The target was a bacterial PIN domain protein.

Target sequence: MYLIDTNIFLEVLLDQERSAECQELLETLQDREVLFYVSSFTIHSIEVILERNELYEPLVDFLYDIHKTKGLKRFDTDTLEEMEAIKLAQKSSLDCDDAIQYYICKTYNFKIVSFDNHFDSTDVERIEPKDVFTPPAPFSSC

Starting nanobody, numbered sequentially rather than by an antibody scheme: QVQLQESGGGLVQAGGSLRLSCAASGNFLSRPIMGWYRQAPGKEREFVAAISLIGKTNYADSVKGRFTISRDNAKNTVYLQMNSLKPEDTAVYYCASGRGRYWGQGTQVTVSS

Backbone model:
Amino acid sequence: MYLIDTNIFLEVLLDQERSAECQELLETLQDREVLFYVSSFTIHSIEVILERNELYEPLVDFLYDIHKTKGLKRFDTDTLEEMEAIKLAQKSSLDCDDAIQYYICKTYNFKIVSFDNHFDSTDVERIEPKDVFTPPAPFSSC
Amino acid sequence: QVQLQESGGGLVQAGGSLRLSCAASGNFLSRPIMGWYRQAPGKEREFVAAISLIGKTNYADSVKGRFTISRDNAKNTVYLQMNSLKPEDTAVYYCASGRGRYWGQGTQVTVSS
């Protein structure tokens, strides 16, 4: 099971340097029965960013695609879960922005799909989009 | 899963102008970056222009200063304004998304001397 981090969607939406590998992963999810998750935190972060850019119709389209993507499910945290996430962040090198993502991955045993190296100092396994279906060589010798 | 429909091609004299349109539908996550490619008879398809959701543009050197790409996000439509057309611009023009994974049927542009 995988949680897709915010930066993966932003690479595609904002045409950033690594958008091609992110787009390839996200397009693969359309036809898959294997479940990936996106947190409500990530969805709300994207809503803010697209609204700041006055991209209202693309935001509606994005939310509809999240809803319709068979390989992708939304993961909601409640207030108590988010409280526990902050407590975990205080004990780690993660900032509060990463705290909810870390909590979900640790509690439900997910790998995180992210370019954020801060997760590498944690007990959560980080993987990059290009490696999701082609695992890296043994001993991380990439 | 992405549907792309081009329009606006035709015959024009050298020095003239045309505006191509591409209406997009289907999966949005495959459409944040849209663009145009072209293929002349006997040649491989070549990149022409691309535009992101936030309006970042990219052009092939051969069309810089003559072609302008734009988009209307509310209509999910991408436009290519082609000015100062030359006979070497003659090609089938394809709308594309998903970094070339999805293509329309193409629209013929013919520039006569």

All structures and binding outcomes described here were computed, and none was measured in an assay.

## Candidate 1: position 32

The Pro32 to Phe variant showed poorer predicted binding than the starting nanobody, which remained the incumbent. In the binder's CDR1, Pro32 had rested against the target's Val12 and Leu13. The variant could not be placed reliably, so it is only an inference that this hydrophobic patch lacked room for an aromatic ring.

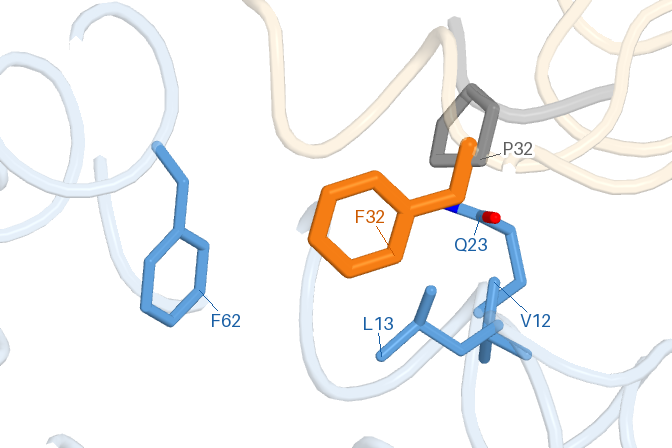
Pro32 to Phe near target Val12, Leu13, Gln23 and Phe62, with the old side chain gray, the new one orange and target residues blue. Here and below, any dashes link polar atoms that lie close in one sampled model; the text follows the consensus of the predictions, so the two can differ.

## Candidate 2: positions 33 and 101

Introducing Ile33 to Met together with Arg101 to His brought a steep decline in predicted binding. Ile33 had touched the target's Asp15, while Arg101 in CDR3 had formed a salt bridge with its Glu27. Histidine is mostly uncharged at neutral pH and would probably replace that bridge poorly, but with two swaps and no dependable model of the complex, neither could be blamed alone.

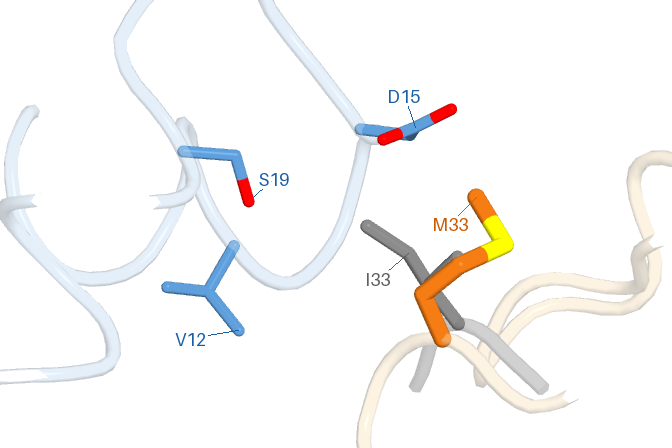
Ile33 to Met, with target Val12, Asp15 and Ser19.

## Candidate 3: position 52

The Ser52 to Ala variant's predicted affinity for the target decreased. Serine at this CDR2 position had lain against target Asp15, which alanine only grazed, and the binder's Phe28 also lost contact with target Pro58. Removing the hydroxyl probably left a side chain too short and nonpolar to suit an acidic neighbor.

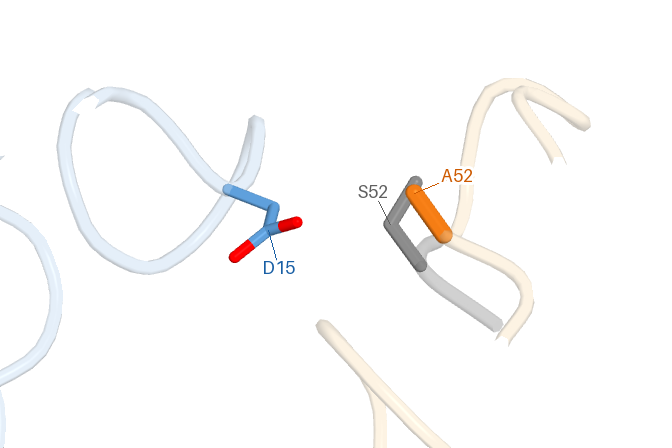
Ser52 to Ala beside target Asp15.

## Candidate 4: position 28

Next, Phe28 to Gln was examined, and modelled binding was greatly diminished by it. The CDR1 ring had nestled among the target's Leu13, Pro58, Asp61 and Phe62, with its backbone hydrogen bonded to target Asp65. No trustworthy arrangement emerged for the variant, but a flexible, polar amide would plausibly be a poor substitute for a broad hydrophobic face.

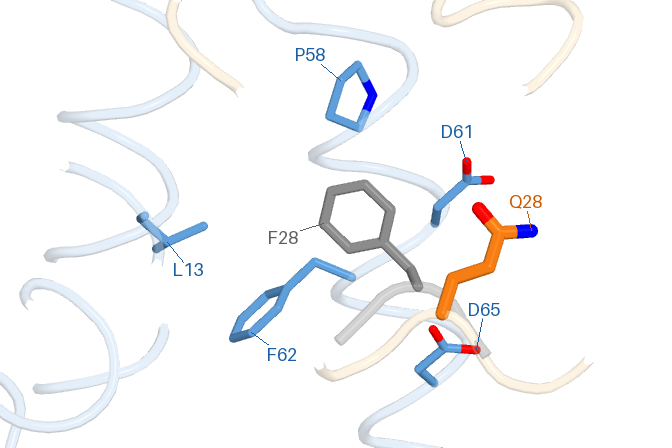
Phe28 to Gln among target Leu13, Pro58, Asp61, Phe62 and Asp65.

## Candidate 5: positions 30 and 99

The variant combining Ser30 to Ile with Arg99 to Val showed much poorer computed binding. Ser30 in CDR1 had hydrogen bonded to target Glu27. Arg99 in CDR3 had made a salt bridge to the target's Asp15, a hydrogen bond to its Ser19 and a contact with its Ala20. Neither new side chain could supply those polar bonds, although the complex was too uncertain to show what went missing, and the two effects could not be separated.

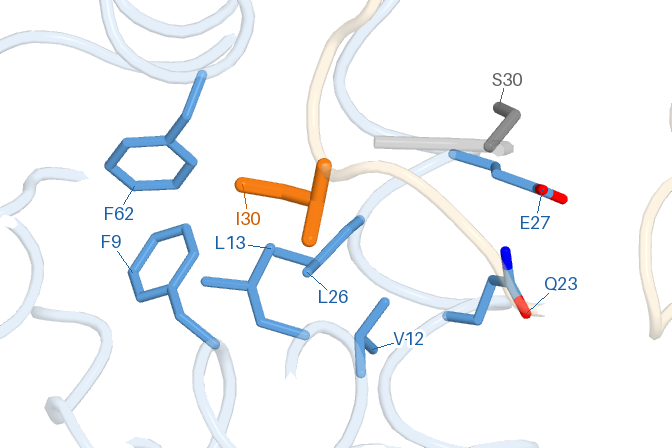
Ser30 to Ile, overlaid on the earlier design's pose, with target residues including Gln23, Leu26 and Glu27.

## Candidate 6: position 29

Swapping Leu29 to Tyr gave a decline in predicted binding. This CDR1 leucine had leaned on the target's Phe62 and Asp65, with backbone hydrogen bonds to its Gln23 and Asp65. Tyrosine met target Leu26 and Asp65 and hydrogen bonded to target Thr69, while binder Arg31 gained a salt bridge to target Asp61. These additions apparently did not repay the loss of the backbone bonds and the hydrophobic contact with Phe62.

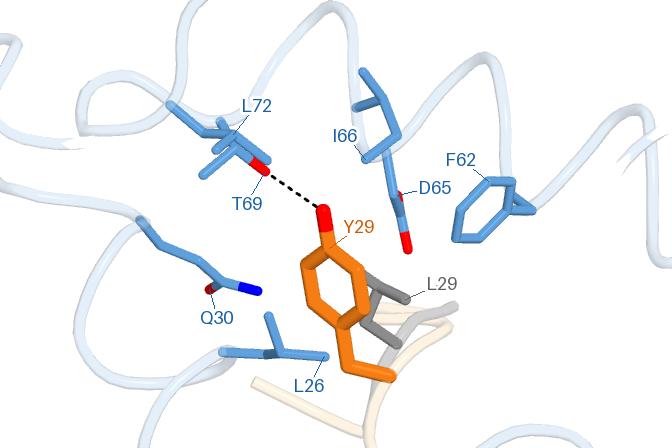
Leu29 to Tyr, with target residues including Leu26, Phe62, Asp65 and Thr69.

## Candidate 7: positions 32 and 52

With Pro32 to Val and Ser52 to Arg, predicted affinity increased greatly, and this candidate replaced the starting nanobody as the incumbent. Valine kept proline's contacts with target Val12 and Leu13. Arginine still lay against target Asp15 and now formed a salt bridge with it, as its long, positively charged side chain is well suited to do.

The binder's Asn27 also gained a hydrogen bond to target Asp65, and its Leu29 traded packing against Asp65 for target Leu13. The new charge pair was a plausible contributor, but this candidate alone could not divide the credit between the swaps.

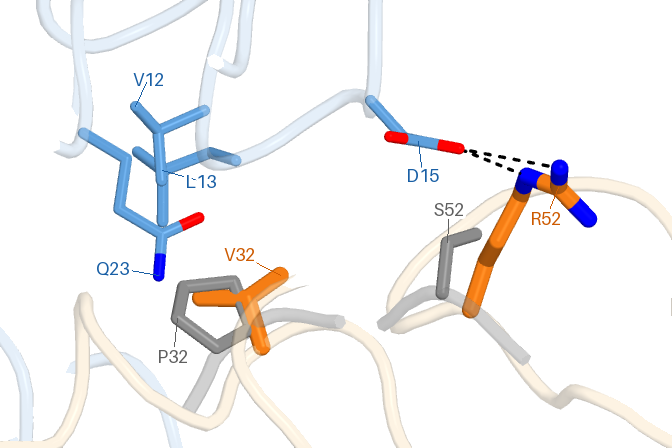
Pro32 to Val and Ser52 to Arg, with target Val12, Leu13, Asp15 and Gln23.

## Candidate 8: position 30

When Ser30 to Thr was examined, computed binding was sharply diminished. Threonine touched target Glu27 but lost serine's hydrogen bond to it. Binder Asn27 lost its bond to target Asp65, and binder Ile54 its contact with target Leu14, although binder Leu29 gained contacts with the target's Gln23 and Leu26.

The penalty was large for one added methyl group. Threonine branches right next to the backbone, like the isoleucine in candidate 5, and that shape may have fitted this part of the loop badly.

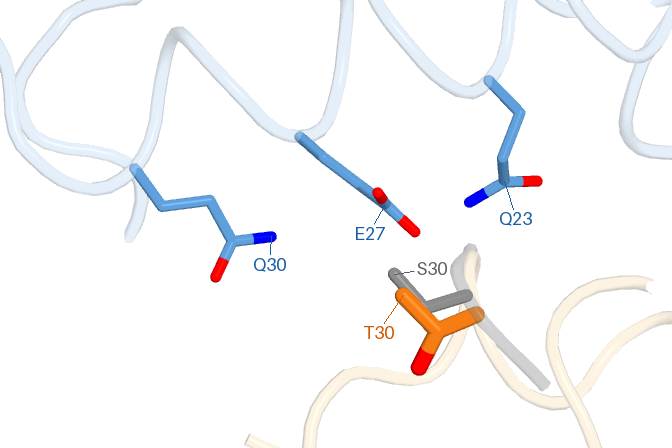
Ser30 to Thr near target Gln23, Glu27 and Gln30.

## Candidate 9: position 30

The Ser30 to Phe variant showed better predicted binding and became the incumbent, carrying Val32 and Arg52 with it. In place of serine's hydrogen bond to target Glu27, the ring spread across Gln23, Leu26, Glu27 and Gln30 on a target helix. Binder Asn27 again lost its bond to target Asp65.

Glutamine and glutamate have nonpolar carbon stems, so even a polar-looking helix can offer a ring a useful surface, which probably explained the gain. Since threonine had given up the same hydrogen bonds, their loss alone was unlikely to account for its decline.

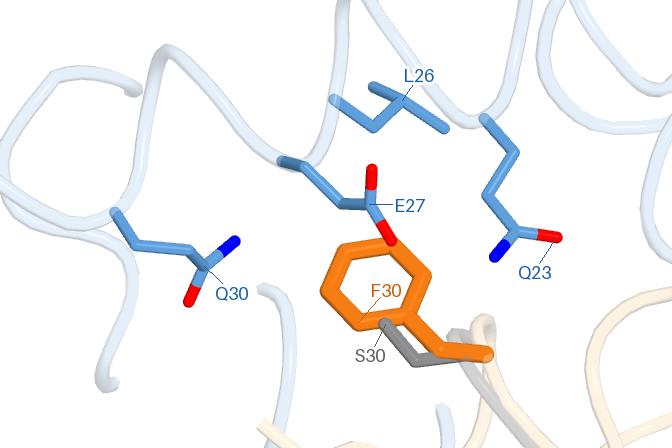
Ser30 to Phe, with target Gln23, Leu26, Glu27 and Gln30.

## Candidate 10: positions 27 and 98

Introducing Asn27 to Arg and Gly98 to Pro produced a large decline in modelled binding. Asn27 in CDR1 had hydrogen bonded to target Gln30, whereas arginine lay against target Lys68 and bonded to its backbone. Position 98 in CDR3 only brushed the target with either residue.

The nanobody shifted as well. Its Leu29, Phe30 and Tyr102 lost their respective contacts with target Leu13, Gln23 and Glu27, while its Arg99 gained one with target Ala20. Either the longer arginine or proline's restricted backbone could have caused the movement.

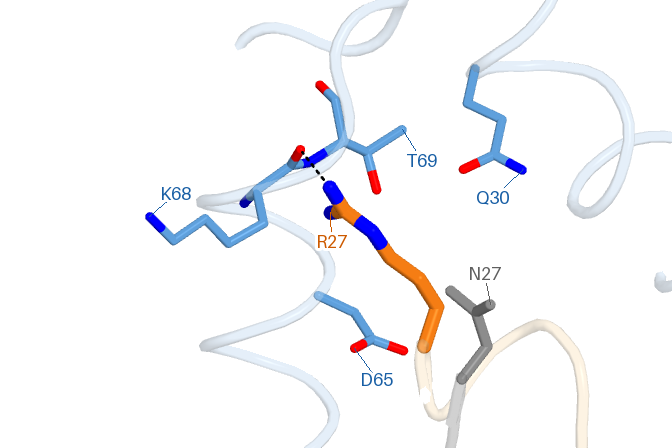
Asn27 to Arg near target Gln30, Asp65, Lys68 and Thr69.

## Candidate 11: position 102

The Tyr102 to Pro variant's computed affinity decreased. The CDR3 tyrosine had hydrogen bonded to target Glu27, while proline found no lasting partner. The neighboring binder residue, Arg101, also lost its salt bridge to Glu27. Proline cannot donate a hydrogen bond and may additionally have bent the loop away from this acidic site.

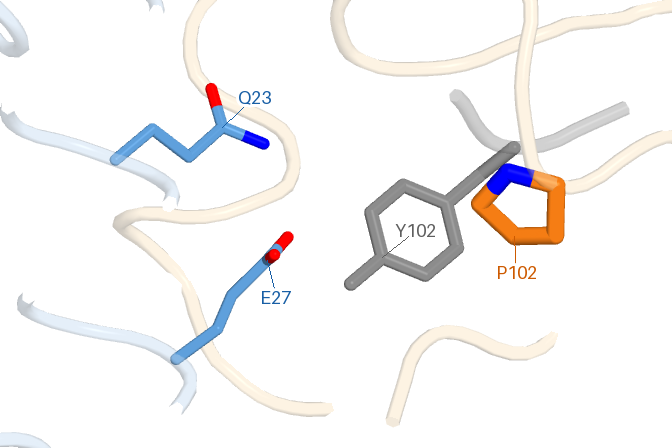
Tyr102 to Pro, with target Gln23 and Glu27.

## Candidate 12: position 52

Here the reversal of Arg52 to Ser was examined, and predicted binding was diminished by it. The salt bridge to target Asp15 disappeared, and serine made no consistent contact. Binder Ile54 also came away from target Leu14 and Leu55, though binder Phe28 gained a contact with target Leu13. This swap isolated one half of candidate 7 and supported a contribution from arginine itself, so Arg52 stayed.

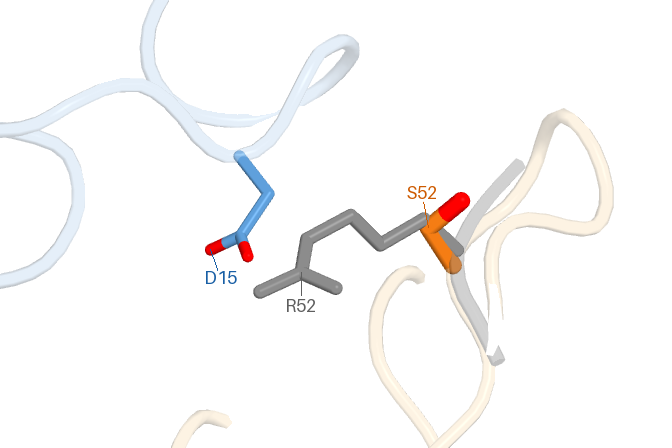
Arg52 to Ser beside target Asp15.

## Candidate 13: position 101

The Arg101 to Lys variant showed essentially unchanged predicted binding, and the incumbent kept its arginine. Lysine reproduced both the packing and the salt bridge with target Glu27, and binder Arg99 picked up a contact with target Ala20. A positive charge on a long side chain seemed to matter more here than the particular group carrying it.

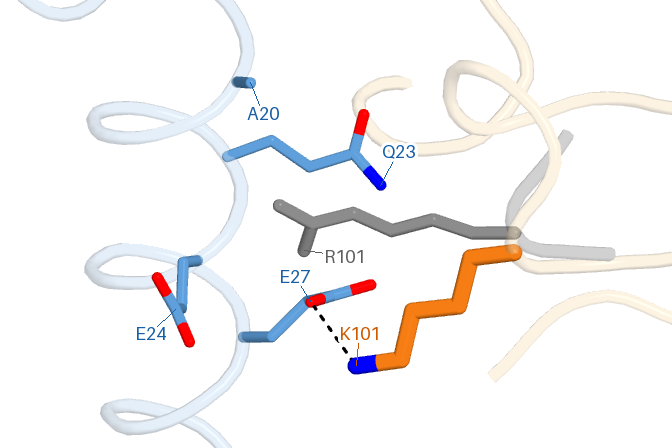
Arg101 to Lys near target Ala20, Gln23, Glu24 and Glu27.

## Candidate 14: positions 26 and 53

Swapping Gly26 to Arg along with Leu53 to His led to a severe decline in computed binding. Gly26 in CDR1 had made no regular contact, while Leu53 in CDR2 had sat against the target's Leu55 and Pro58. Histidine may have been too polar for that patch, or CDR1 may have needed glycine's flexibility. The variant yielded no reliable structure, and the cause stayed unresolved.

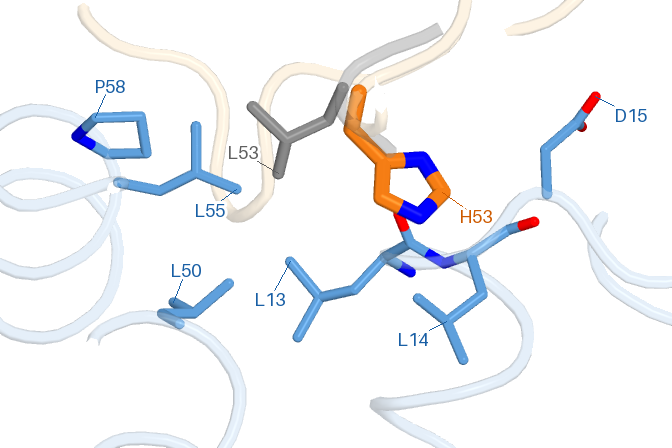
Leu53 to His, overlaid on the earlier design's pose, with target residues including Leu14, Leu55 and Pro58.

## Candidate 15: position 102

The Tyr102 to His variant's predicted affinity was roughly maintained, which left the incumbent in place. Histidine preserved the hydrogen bond to target Glu27, although binder Arg99 lost its bond to target Ser19. Taken with the proline result, this suggested that either ring could serve as long as it offered the glutamate a hydrogen bond.

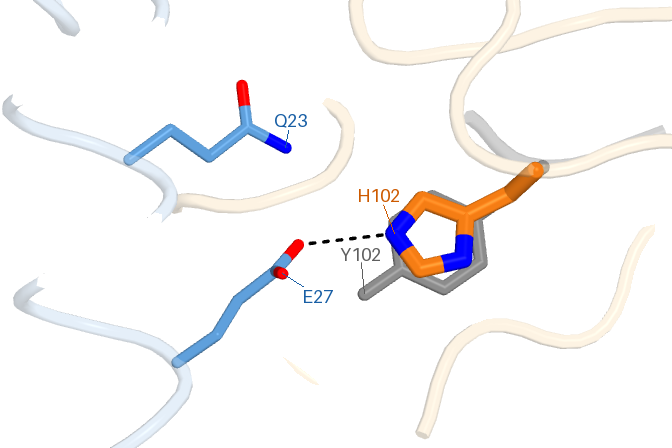
Tyr102 to His, with target Gln23 and Glu27.

## Candidate 16: position 99

When Arg99 to Trp was examined, modelled binding was enhanced, and the swap joined Phe30, Val32 and Arg52 in a new incumbent. Arginine's salt bridge to target Asp15 and hydrogen bond to target Ser19 gave way to a hydrogen bond between tryptophan and Asp15.

The contacts alone did not explain the gain. One possibility is that, with binder Arg52 already pairing with Asp15, a second positive charge was worth less than a rigid, neutral hydrogen bond donor that is easier to take out of water.

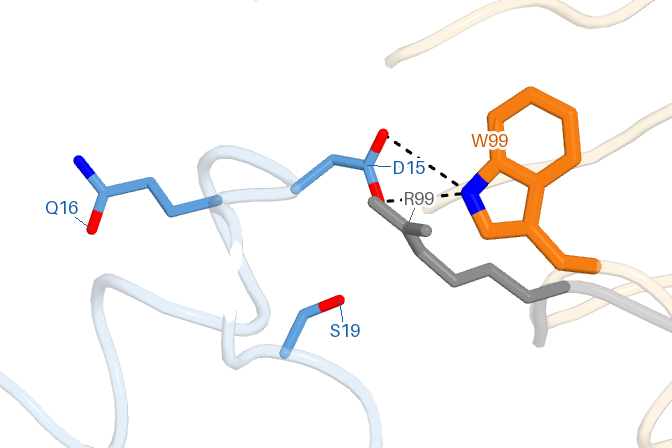
Arg99 to Trp near target Asp15, Gln16 and Ser19.

## Candidate 17: position 30

The Phe30 to Ser variant showed poorer predicted binding, so phenylalanine was retained. Serine recovered its hydrogen bond to target Glu27 but gave up the ring's packing along the helix. Binder Asn27 regained contacts with target Gln30 and Asp65, and the backbone of binder Leu29 bonded to target Gln23. Even together, these apparently counted for less than the surface the ring had covered.

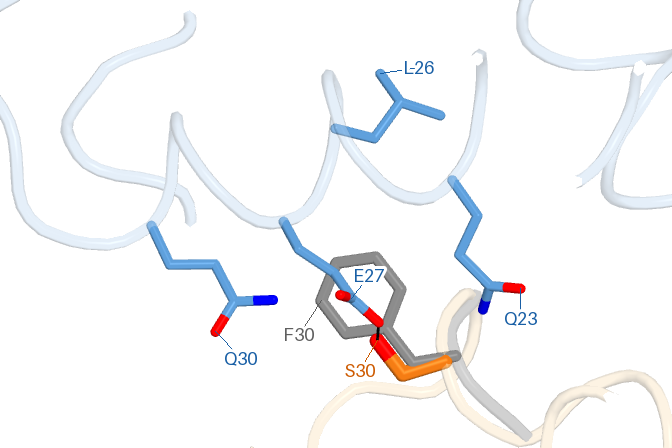
Phe30 to Ser, with target Gln23, Leu26, Glu27 and Gln30.

## The final design

The best design was candidate 16, which carried Ser30 to Phe, Pro32 to Val, Ser52 to Arg and Arg99 to Trp. It was predicted to bind far better than the starting nanobody, and its interface was modelled with confidence.

Final sequence: QVQLQESGGGLVQAGGSLRLSCAASGNFLFRVIMGWYRQAPGKEREFVAAIRLIGKTNYADSVKGRFTISRDNAKNTVYLQMNSLKPEDTAVYYCASGWGRYWGQGTQVTVSS

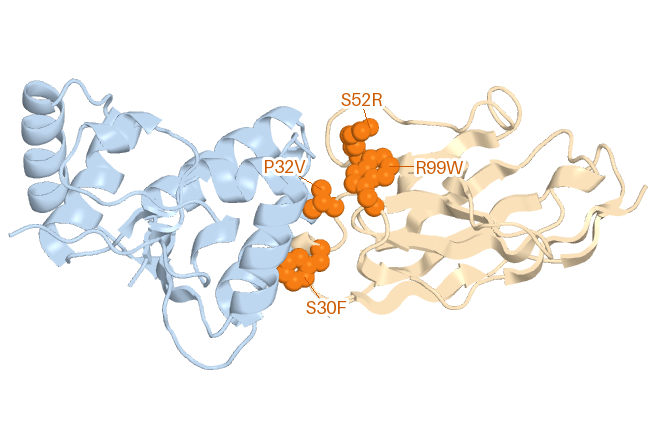
The final complex, with the target pale blue, the binder pale orange and the side chains that differ from the start as orange spheres.

## What the predictions favored

The predictions favored a hydrophobic CDR1 lying against the target's helices. Binder Phe28 covered target Pro58, Asp61 and Phe62, binder Leu29 met target Phe9, Leu13 and Phe62, and both bonded through their backbones to target Asp65. Phenylalanine did best among the residues tried at binder position 30. Position 32 accommodated a compact residue against target Val12 and Leu13, though valine's own contribution was never isolated. In CDR2, Leu53 and Ile54 extended the nonpolar contact around target Leu55.

Two acidic target residues called for polar partners. Asp15 was best served by a positive arginine at binder position 52, together with a hydrogen-bonding tryptophan at 99. Glu27 accepted either arginine or lysine at binder position 101, and either tyrosine or histidine at 102.

Single swaps argued against glutamine at binder position 28, bulky rings at 29 or 32, threonine at 30, short side chains at 52 and proline at 102. The paired swaps at 33 and 101, 30 and 99, 27 and 98, and 26 and 53 were strongly disfavored, but only as pairs. Overall, predicted binding benefited from broad packing that fitted the available space and from well-placed partners for the acids, while extra polar contacts did not by themselves ensure a gain.